# Fitting a two-helix minibinder to an HPt domain

How does a small protein grip a surface that is partly oily and partly charged? This helical site on an HPt domain-containing protein from Rhodospirillum rubrum mixes nonpolar side chains with many acidic ones and a few arginines. A binder has to cover the former without stranding the latter away from water or an opposite charge.

The target sequence is: MGSRQETVADGDGVIEAVSARLADEYLRGAADDLVVMAAILHEMEADPDRHDVLLPEIFRLSHDIKGQGGSFGYDLMSRIGNNLCRYLEILEVPLSAGQLARLSLYLETMRAVLGNRLRGDGGTRGAHLLAELALTTPSAA

The starting binder, 64 residues long, is: MKEEFKKVLKLFIEVRDFVDSRADKINSPEEAKRYIEALRDLREMRKVLFELAKELEKEEEEEQ

Structure prediction before any mutation:
């Protein structure tokens, strides 16, 4: 029996040996990031004068979401994170109520991805979430 | 080094579980703020663990 030292041909030694735990920590970490993002959005809703210091924190969270998902099989999360980063780059502070509502929509979309464990591109369900995100405009609501 | 990483990861998970258990017990804005700060700290620790896992993976590859 070749034991599970798994020759380095796989390139998965330590990561494979603990991979289920690290993937679980990715999911829990992403969920925690969304809790922090929600708290920041709540603060932004209450205080337009702080948008200039709070929006960069939203961007930093979004950048991590964009960067981490692919390593753990959540390409849809990375794609949403990238879309959010691009949206954030065009915003000027202070944000309008409609712009804050759109950030909340990104948050809810990512919560749906994590809650349903939509791996990869999320399939048909992922495509529907992306379509709903693209069609809903906070200013129209 | 592999066994040491597993121990560190297990301890991190215990700390994270404890922090998660406090969410339902928040009774004041001050406690909510401390909880959010704890989540930020866990986020930074988790990033370090992911980087260490990558470094250990590279070390095993170099050993053949």
């Amino acid at each position: 029996m070749g034991s599970r030292q798994e020759t380095v041909a796989d390139g998965d030694g330590v990561i494979e040996a603990v991979s289920a735990r690290l993937a679980d920590e990715y999911l829990r970490g992403a969920a925690d990031d969304l809790v922090v993002m929600a708290a920041i959005l709540h603060e932004m809703e209450a205080d337009p004068d702080r948008h200039d210091v709070l929006l960069p924190e939203i961007f930093r969270l979004s950048h991590d979401i964009k960067g981490q998902g692919g390593s753990f099989g959540y390409d849809l999360m990375s794609r949403i994170g990238n879309n959010l980063c691009r949206y954030l780059e065009i915003l000027e502070v202070p944000l309008s109520a409609g712009q804050l509502a759109r950030l909340s929509l990104y948050l809810e979309t990512m919560r749906a991805v994590l809650g349903n464990r939509l791996r990869g591109d999320g399939g048909t369900r992922g495509a529907h979430l992306l379509a709903e995100l693209a069609l809903t405009t906070p200013s129209a609501a | 080094m592999k066994e040491e990483f597993k121990k560190v990861l297990k301890l991190f998970i215990e700390v994270r579980d404890f922090v998660d258990s406090r969410a339902d017990k928040i009774n004041s804005p001050e406690e909510a703020k401390r909880y959010i700060e704890a989540l930020r700290d866990l986020r930074e620790m988790r990033k370090v663990l992911f980087e260490l896992a990558k470094e250990l993976e590279k070390e095993e590859e170099e050993e053949q």

Every structure and binding effect described here is predicted by computer, and none is measured at the bench. Each mutant is built on the best design so far and compared with it.

## 1. What do Y35F and E60L do?

Together, these helix 2 changes are computed to be neutral. Binder position 35 has no lasting contact with the target either way. L60 reaches the target's I15, which E60 does not, but the binder's L9 loses the target's L22. One nonpolar contact may simply offset the other, and the starting design stays.

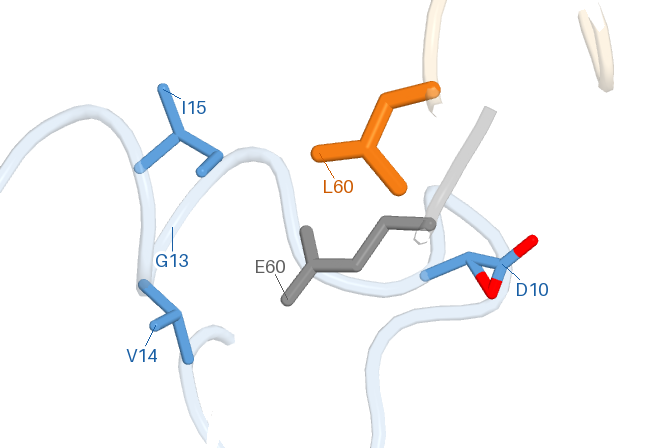
E60L near target V14 and I15, with the old side chain in gray, the new one in orange and target residues in blue. The close-ups each come from a single predicted structure, whose polar contacts are dashed; some don't hold up in repeat predictions, and the text doesn't count them.

## 2. What follows from R46N?

This change is computed to be strongly unfavorable. From helix 2, the binder's R46 lies against target E25 and G29, hydrogen-bonds to the E25 backbone and forms salt bridges with E25 and D32. With asparagine, the binder cannot be placed reliably. A short, neutral side chain probably lacks the reach and charge for this acidic patch, so R46 stays.

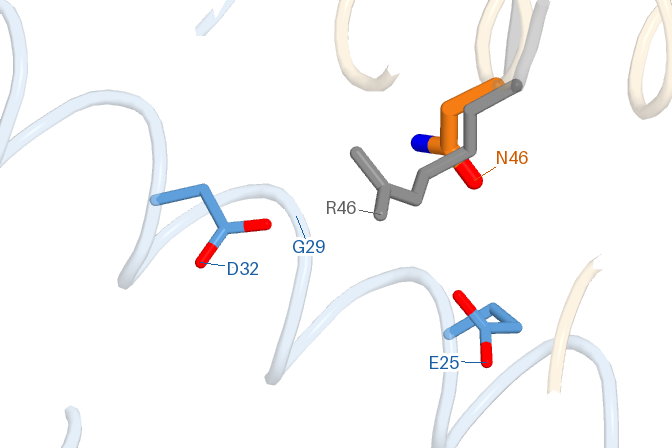
R46N laid onto the earlier design's pose, with target E25, G29 and D32.

## 3. How do I13K, I36Q and A38L fare?

The trio is computed to be very unfavorable and is dropped. The binder's I13, in helix 1, normally touches target E25. In helix 2, I36 rests against target V36 and A39, while A38 makes no consistent contact. Polar glutamine seems a poor match for that nonpolar pair, but the mutant has no dependable binding position and any of the changes could be responsible.

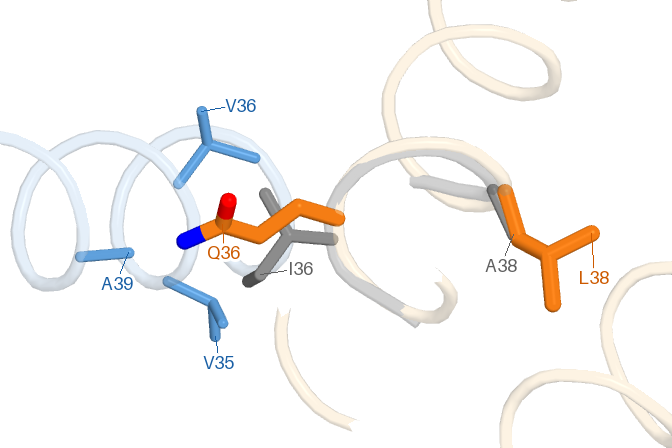
I36Q and A38L laid onto the earlier design's pose, beside target V35, V36 and A39.

## 4. Does E61I make a difference?

Its computed effect is negligible. Near the end of the binder's helix 2, neither glutamate nor isoleucine keeps contact with the target. The added nonpolar surface apparently has nothing to cover, and the change is not kept.

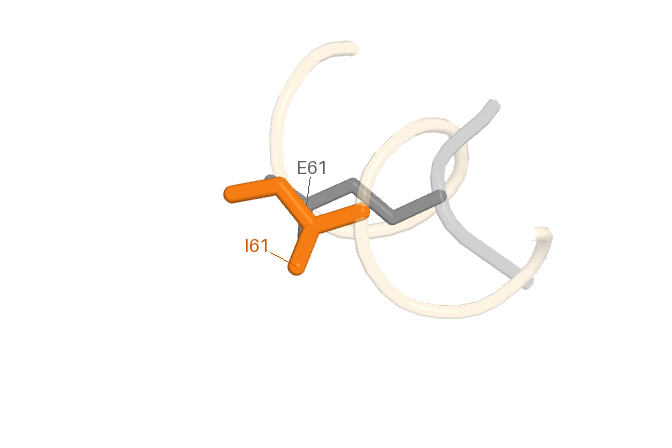
E61I with the old binder laid onto the new pose and no target residue close enough to draw.

## 5. What about K54F with E57L?

This pair is computed to be favorable and gives a new best design so far. Neither of the original charged residues in helix 2 holds onto the target. Now F54 meets target S71 and F72, L57 meets target I15, and the binder's A53 gains contact with target L22. Burying more nonpolar surface is the likely benefit, though the two changes are not tested separately.

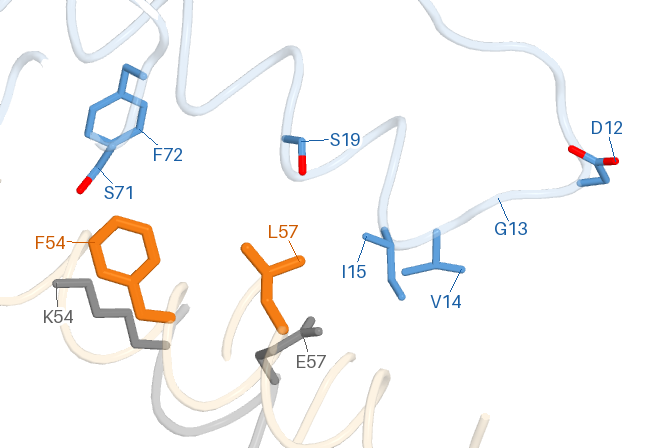
K54F and E57L with target residues including I15, S71 and F72.

## 6. What happens with K10E and D20R?

The two charge reversals in helix 1 are computed to be favorable, and both carry forward. Binder E10 forms a salt bridge with target R21, where K10 had no regular partner. Binder D20 sat near the like-charged target D32, whereas R20 pairs with it. The binder's R46 gives up its salt bridges to E25 and D32, but better charge matching along helix 1 appears to outweigh that.

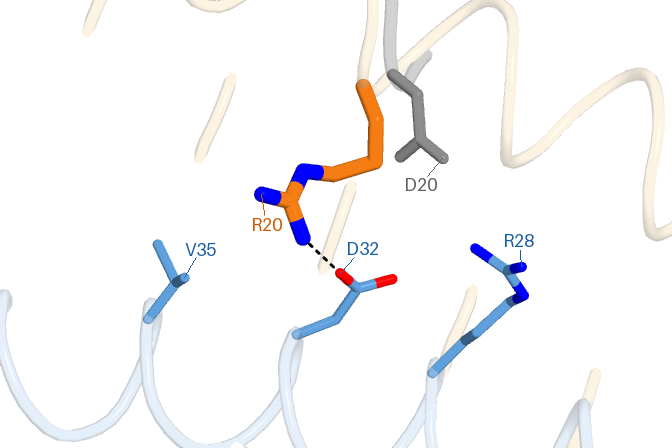
D20R beside target R28, D32 and V35.

## 7. Where do I13H and R16Y lead?

They are computed to be highly unfavorable, and neither is kept. In helix 1, I13 grazes target R21 and E25, while R16 forms a salt bridge with E25 and lies against target R28. The mutant binds in a different position, with H13 hydrogen-bonding to target E57 and Y16 brushing target R60, D64 and Q68. These new contacts apparently cannot replace the original fit.

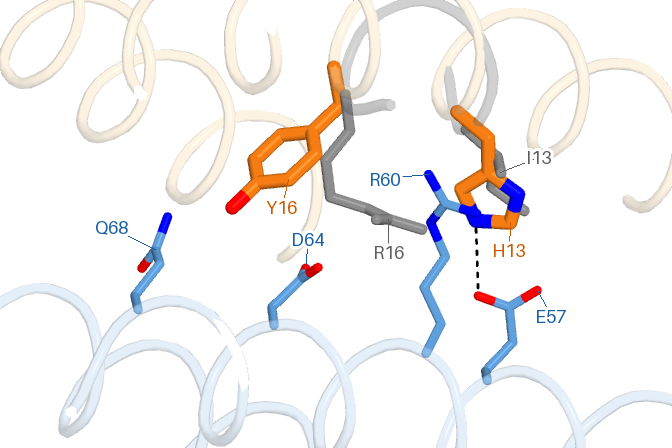
I13H and R16Y near target E57, R60, D64 and Q68, with the old binder laid onto the new pose.

## 8. What is the effect of I36V and R43D?

A large unfavorable effect is computed, so both are discarded. The binder's R43, in helix 2, touches target D33 and L61 and forms a salt bridge with D64. Aspartate would put a negative charge among those acids, while V36 would offer less bulk against target V36 and A39. Repulsion is a plausible cause, but the model finds no convincing placement to confirm it.

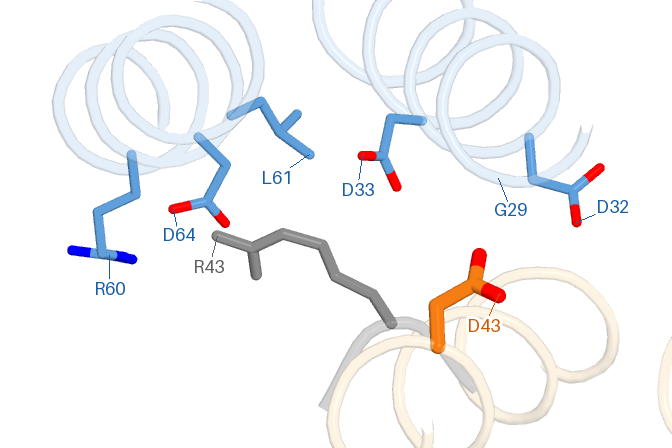
R43D laid onto the earlier design's pose, with target residues including D33, L61 and D64.

## 9. Does E31K shift the balance?

The change is computed to be essentially neutral and is left behind. Binder position 31, in helix 2, stays clear of the target with either charge, which probably explains the result. The binder's L9 loses contact with target R21 at no evident cost.

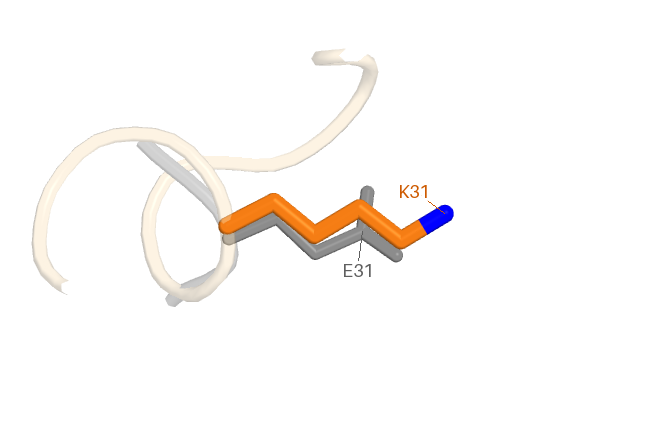
E31K, with no target residue near enough to be drawn.

## 10. How do F5H, R43Q and R46W work out?

This set is computed to be sharply unfavorable and goes no further. Binder F5, in helix 1, covers target V18 and L22, and histidine is more polar. R43 pairs with target D64 and R46 now pairs with target D33, roles that neutral glutamine and tryptophan cannot fill. The binding position becomes uncertain, and the losses cannot be separated.

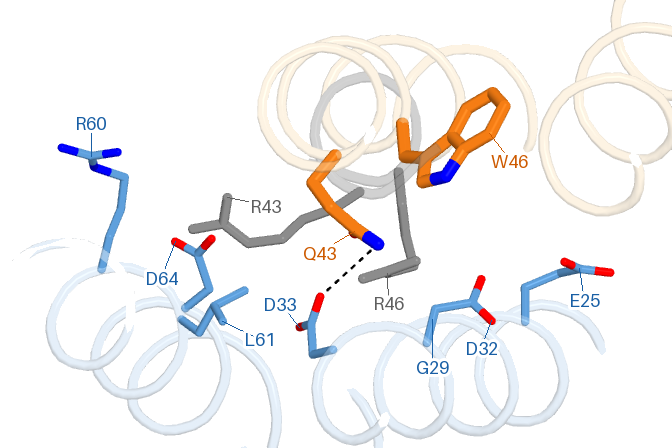
R43Q and R46W with target residues including E25, D33 and D64.

## 11. What comes of R40M, R43A and R46K?

The outcome is computed to be strongly unfavorable, and the arginines stay. Binder R40 lies against target V36 and forms a salt bridge with target E57. The mutant removes that charge and the one facing target D64, leaving only K46 positive among these positions. No reliable complex emerges, plausibly because helix 2 no longer complements the target's acids.

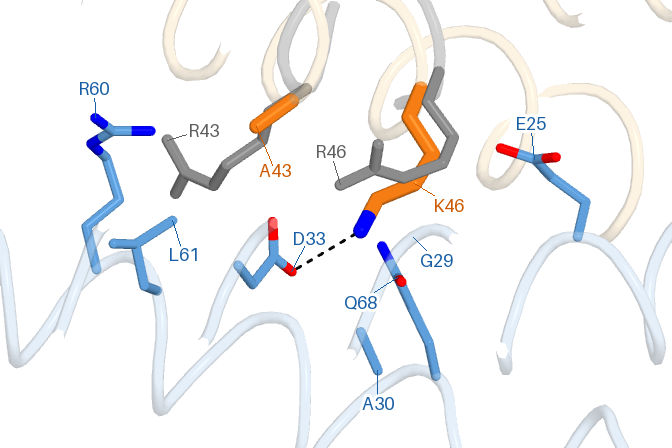
R43A and R46K with target residues including E25, D33 and L61.

## 12. And R43K with R46H?

These changes are computed to be heavily unfavorable and are set aside. Lysine keeps the charge facing target D64 but lacks arginine's broad hydrogen-bonding tip. Histidine is shorter and mostly neutral, so it seems ill suited to pairing with target D33. The binder cannot be positioned with confidence, though H46 alone might account for that.

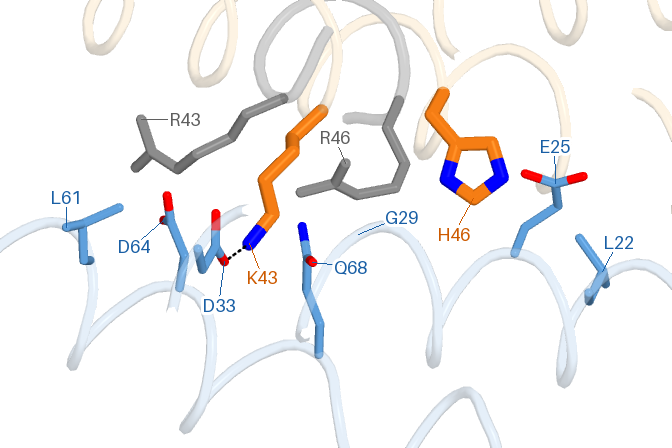
R43K and R46H with target residues including E25, D33 and D64.

## 13. What do K2L, D24P and E61R bring?

This combination is computed to be favorable and becomes the best design so far. At the start of helix 1, K2 touches target I15, whereas L2 spreads across V14, I15 and V18. Binder R61 also reaches I15, and binder L57 gains V18. P24, like D24, stays off the target. Fuller coverage of this nonpolar patch is a reasonable explanation, although no single change can claim the credit.

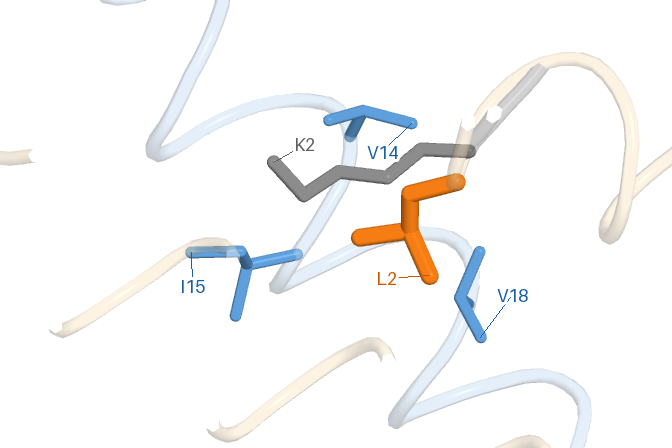
K2L beside target V14, I15 and V18.

## 14. How does F12Y compare?

The added hydroxyl is computed to be unfavorable, so F12 remains. In helix 1, phenylalanine rests against target E25, while tyrosine only skims it. The binder's L2 also loses target I15 and V18, and its E3 loses V14, although its F5 gains L22. The hydroxyl may nudge the helix out of its preferred position.

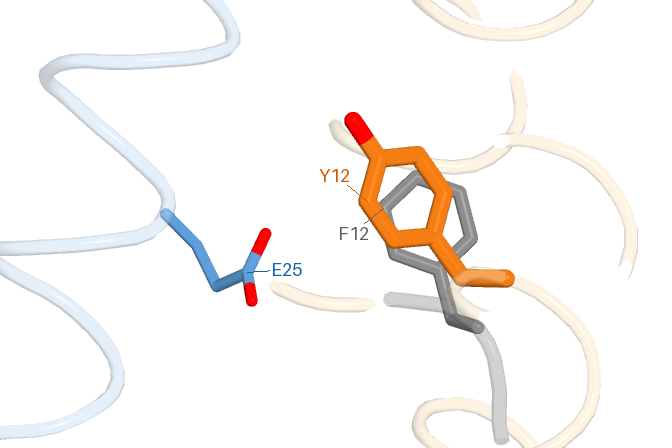
F12Y next to target E25.

## 15. What results from I36L and R40F?

This helix 2 pair is computed to be unfavorable and is not adopted. L36 keeps isoleucine's contacts with target V36 and A39. F40 still touches V36 but cannot form arginine's salt bridge to target E57. That missing charge pair is the most visible loss, though leucine's different shape may contribute.

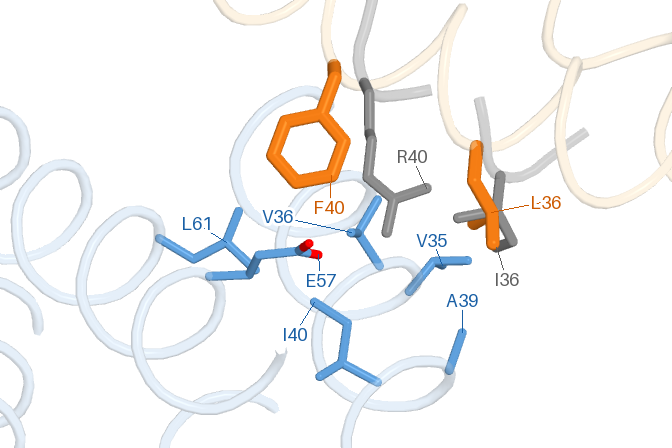
I36L and R40F with target residues including V36, A39 and E57.

## 16. What about R16L and K47I?

Computed to be unfavorable, the pair is dropped. Binder R16 forms salt bridges with target E25 and D32 but sits close to the positive target R28. L16 hardly reaches E25, and the neighbors rearrange: binder D17 pairs with R28 and binder R20 with E25. In helix 2, I47 still touches target D64 but loses lysine's salt bridge. Binder F12 and I36 lose contacts too, so several losses may add up.

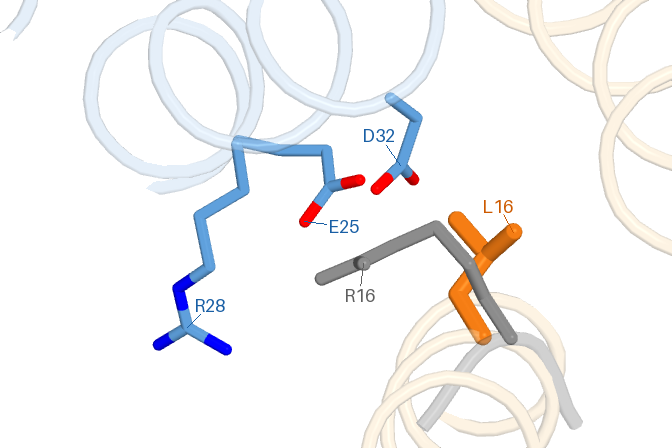
R16L beside target E25, R28 and D32.

## 17. What does R16A do?

This change is computed to be favorable and is carried forward. Alanine makes only glancing contact with target E25, and again binder D17 pairs with target R28 while binder R20 takes up E25. Although R20 now lies near R28 itself, removing R16 seems to relieve a crowd of positive charges. The previous mutant shares this rearrangement, so its cost probably comes from K47I or from leucine's extra bulk.

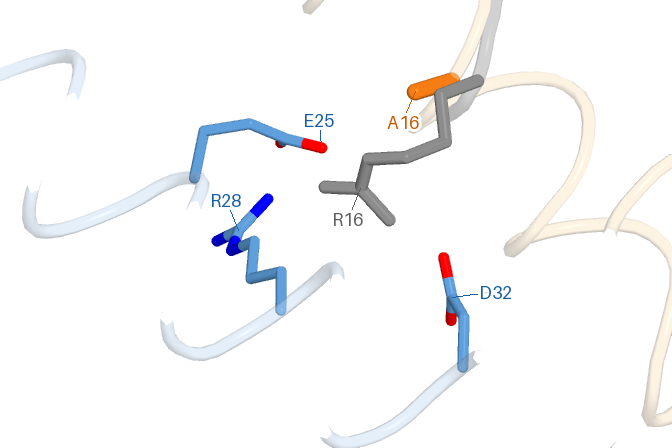
R16A beside target E25, R28 and D32.

## 18. How do A23G and R43A turn out?

They are computed to be unfavorable, and neither is retained. Binder position 23 makes no lasting target contact, though glycine may loosen helix 1. A43 only brushes target D33 and L61, giving up arginine's salt bridge to D64 and its hydrogen bond to the backbone of target R60. Those losses are the likelier cause.

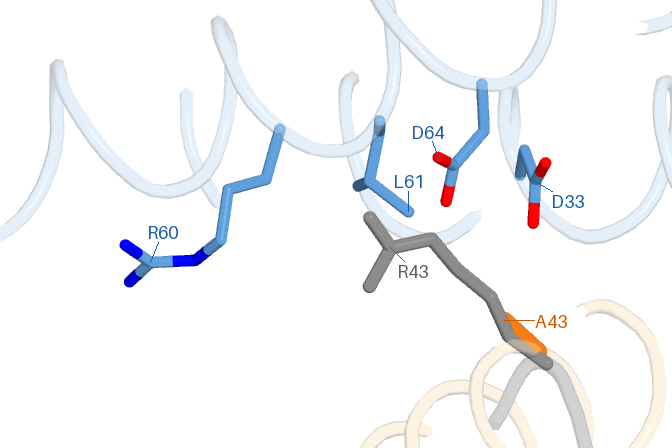
R43A with target D33, R60, L61 and D64.

## What this target wants from a binder

The best design overall is mutant 17, which carries K2L, K10E, R16A, D20R, D24P, K54F, E57L and E61R. It is predicted to bind far better than the starting design, with a confidently modelled interface.

Its sequence is: MLEEFKKVLELFIEVADFVRSRAPKINSPEEAKRYIEALRDLREMRKVLFELAFELLKEEREEQ

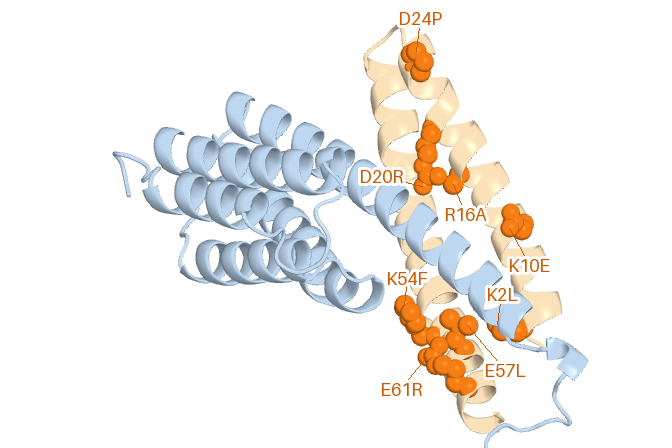
The final complex, with the target in pale blue, the binder in pale orange and side chains that differ from the start as orange spheres.

The predictions favor nonpolar side chains over the target's V14, I15, V18, L22 and F72, supplied by binder L2, F5, L9, F50, F54 and L57. Binder I36 and L39 cover a second patch around target V36, and phenylalanine is preferred to tyrosine at binder position 12.

Across the acidic stretch, they favor long, positive side chains: binder R46 toward target E25 and D33, R43 and K47 toward D64, R40 toward E57, and R20 toward E25 and D32. The case for R46 is clearest, because it alone among these is replaced in isolation. The target's R21 and R28 are matched by binder E10 and D17, with a small residue favored at binder position 16.

The predictions argue against stripping positive charge from the contact face of helix 2, placing acids opposite acids, or crowding arginines around target R28. Changes that never reach the target are computed to offer little on their own.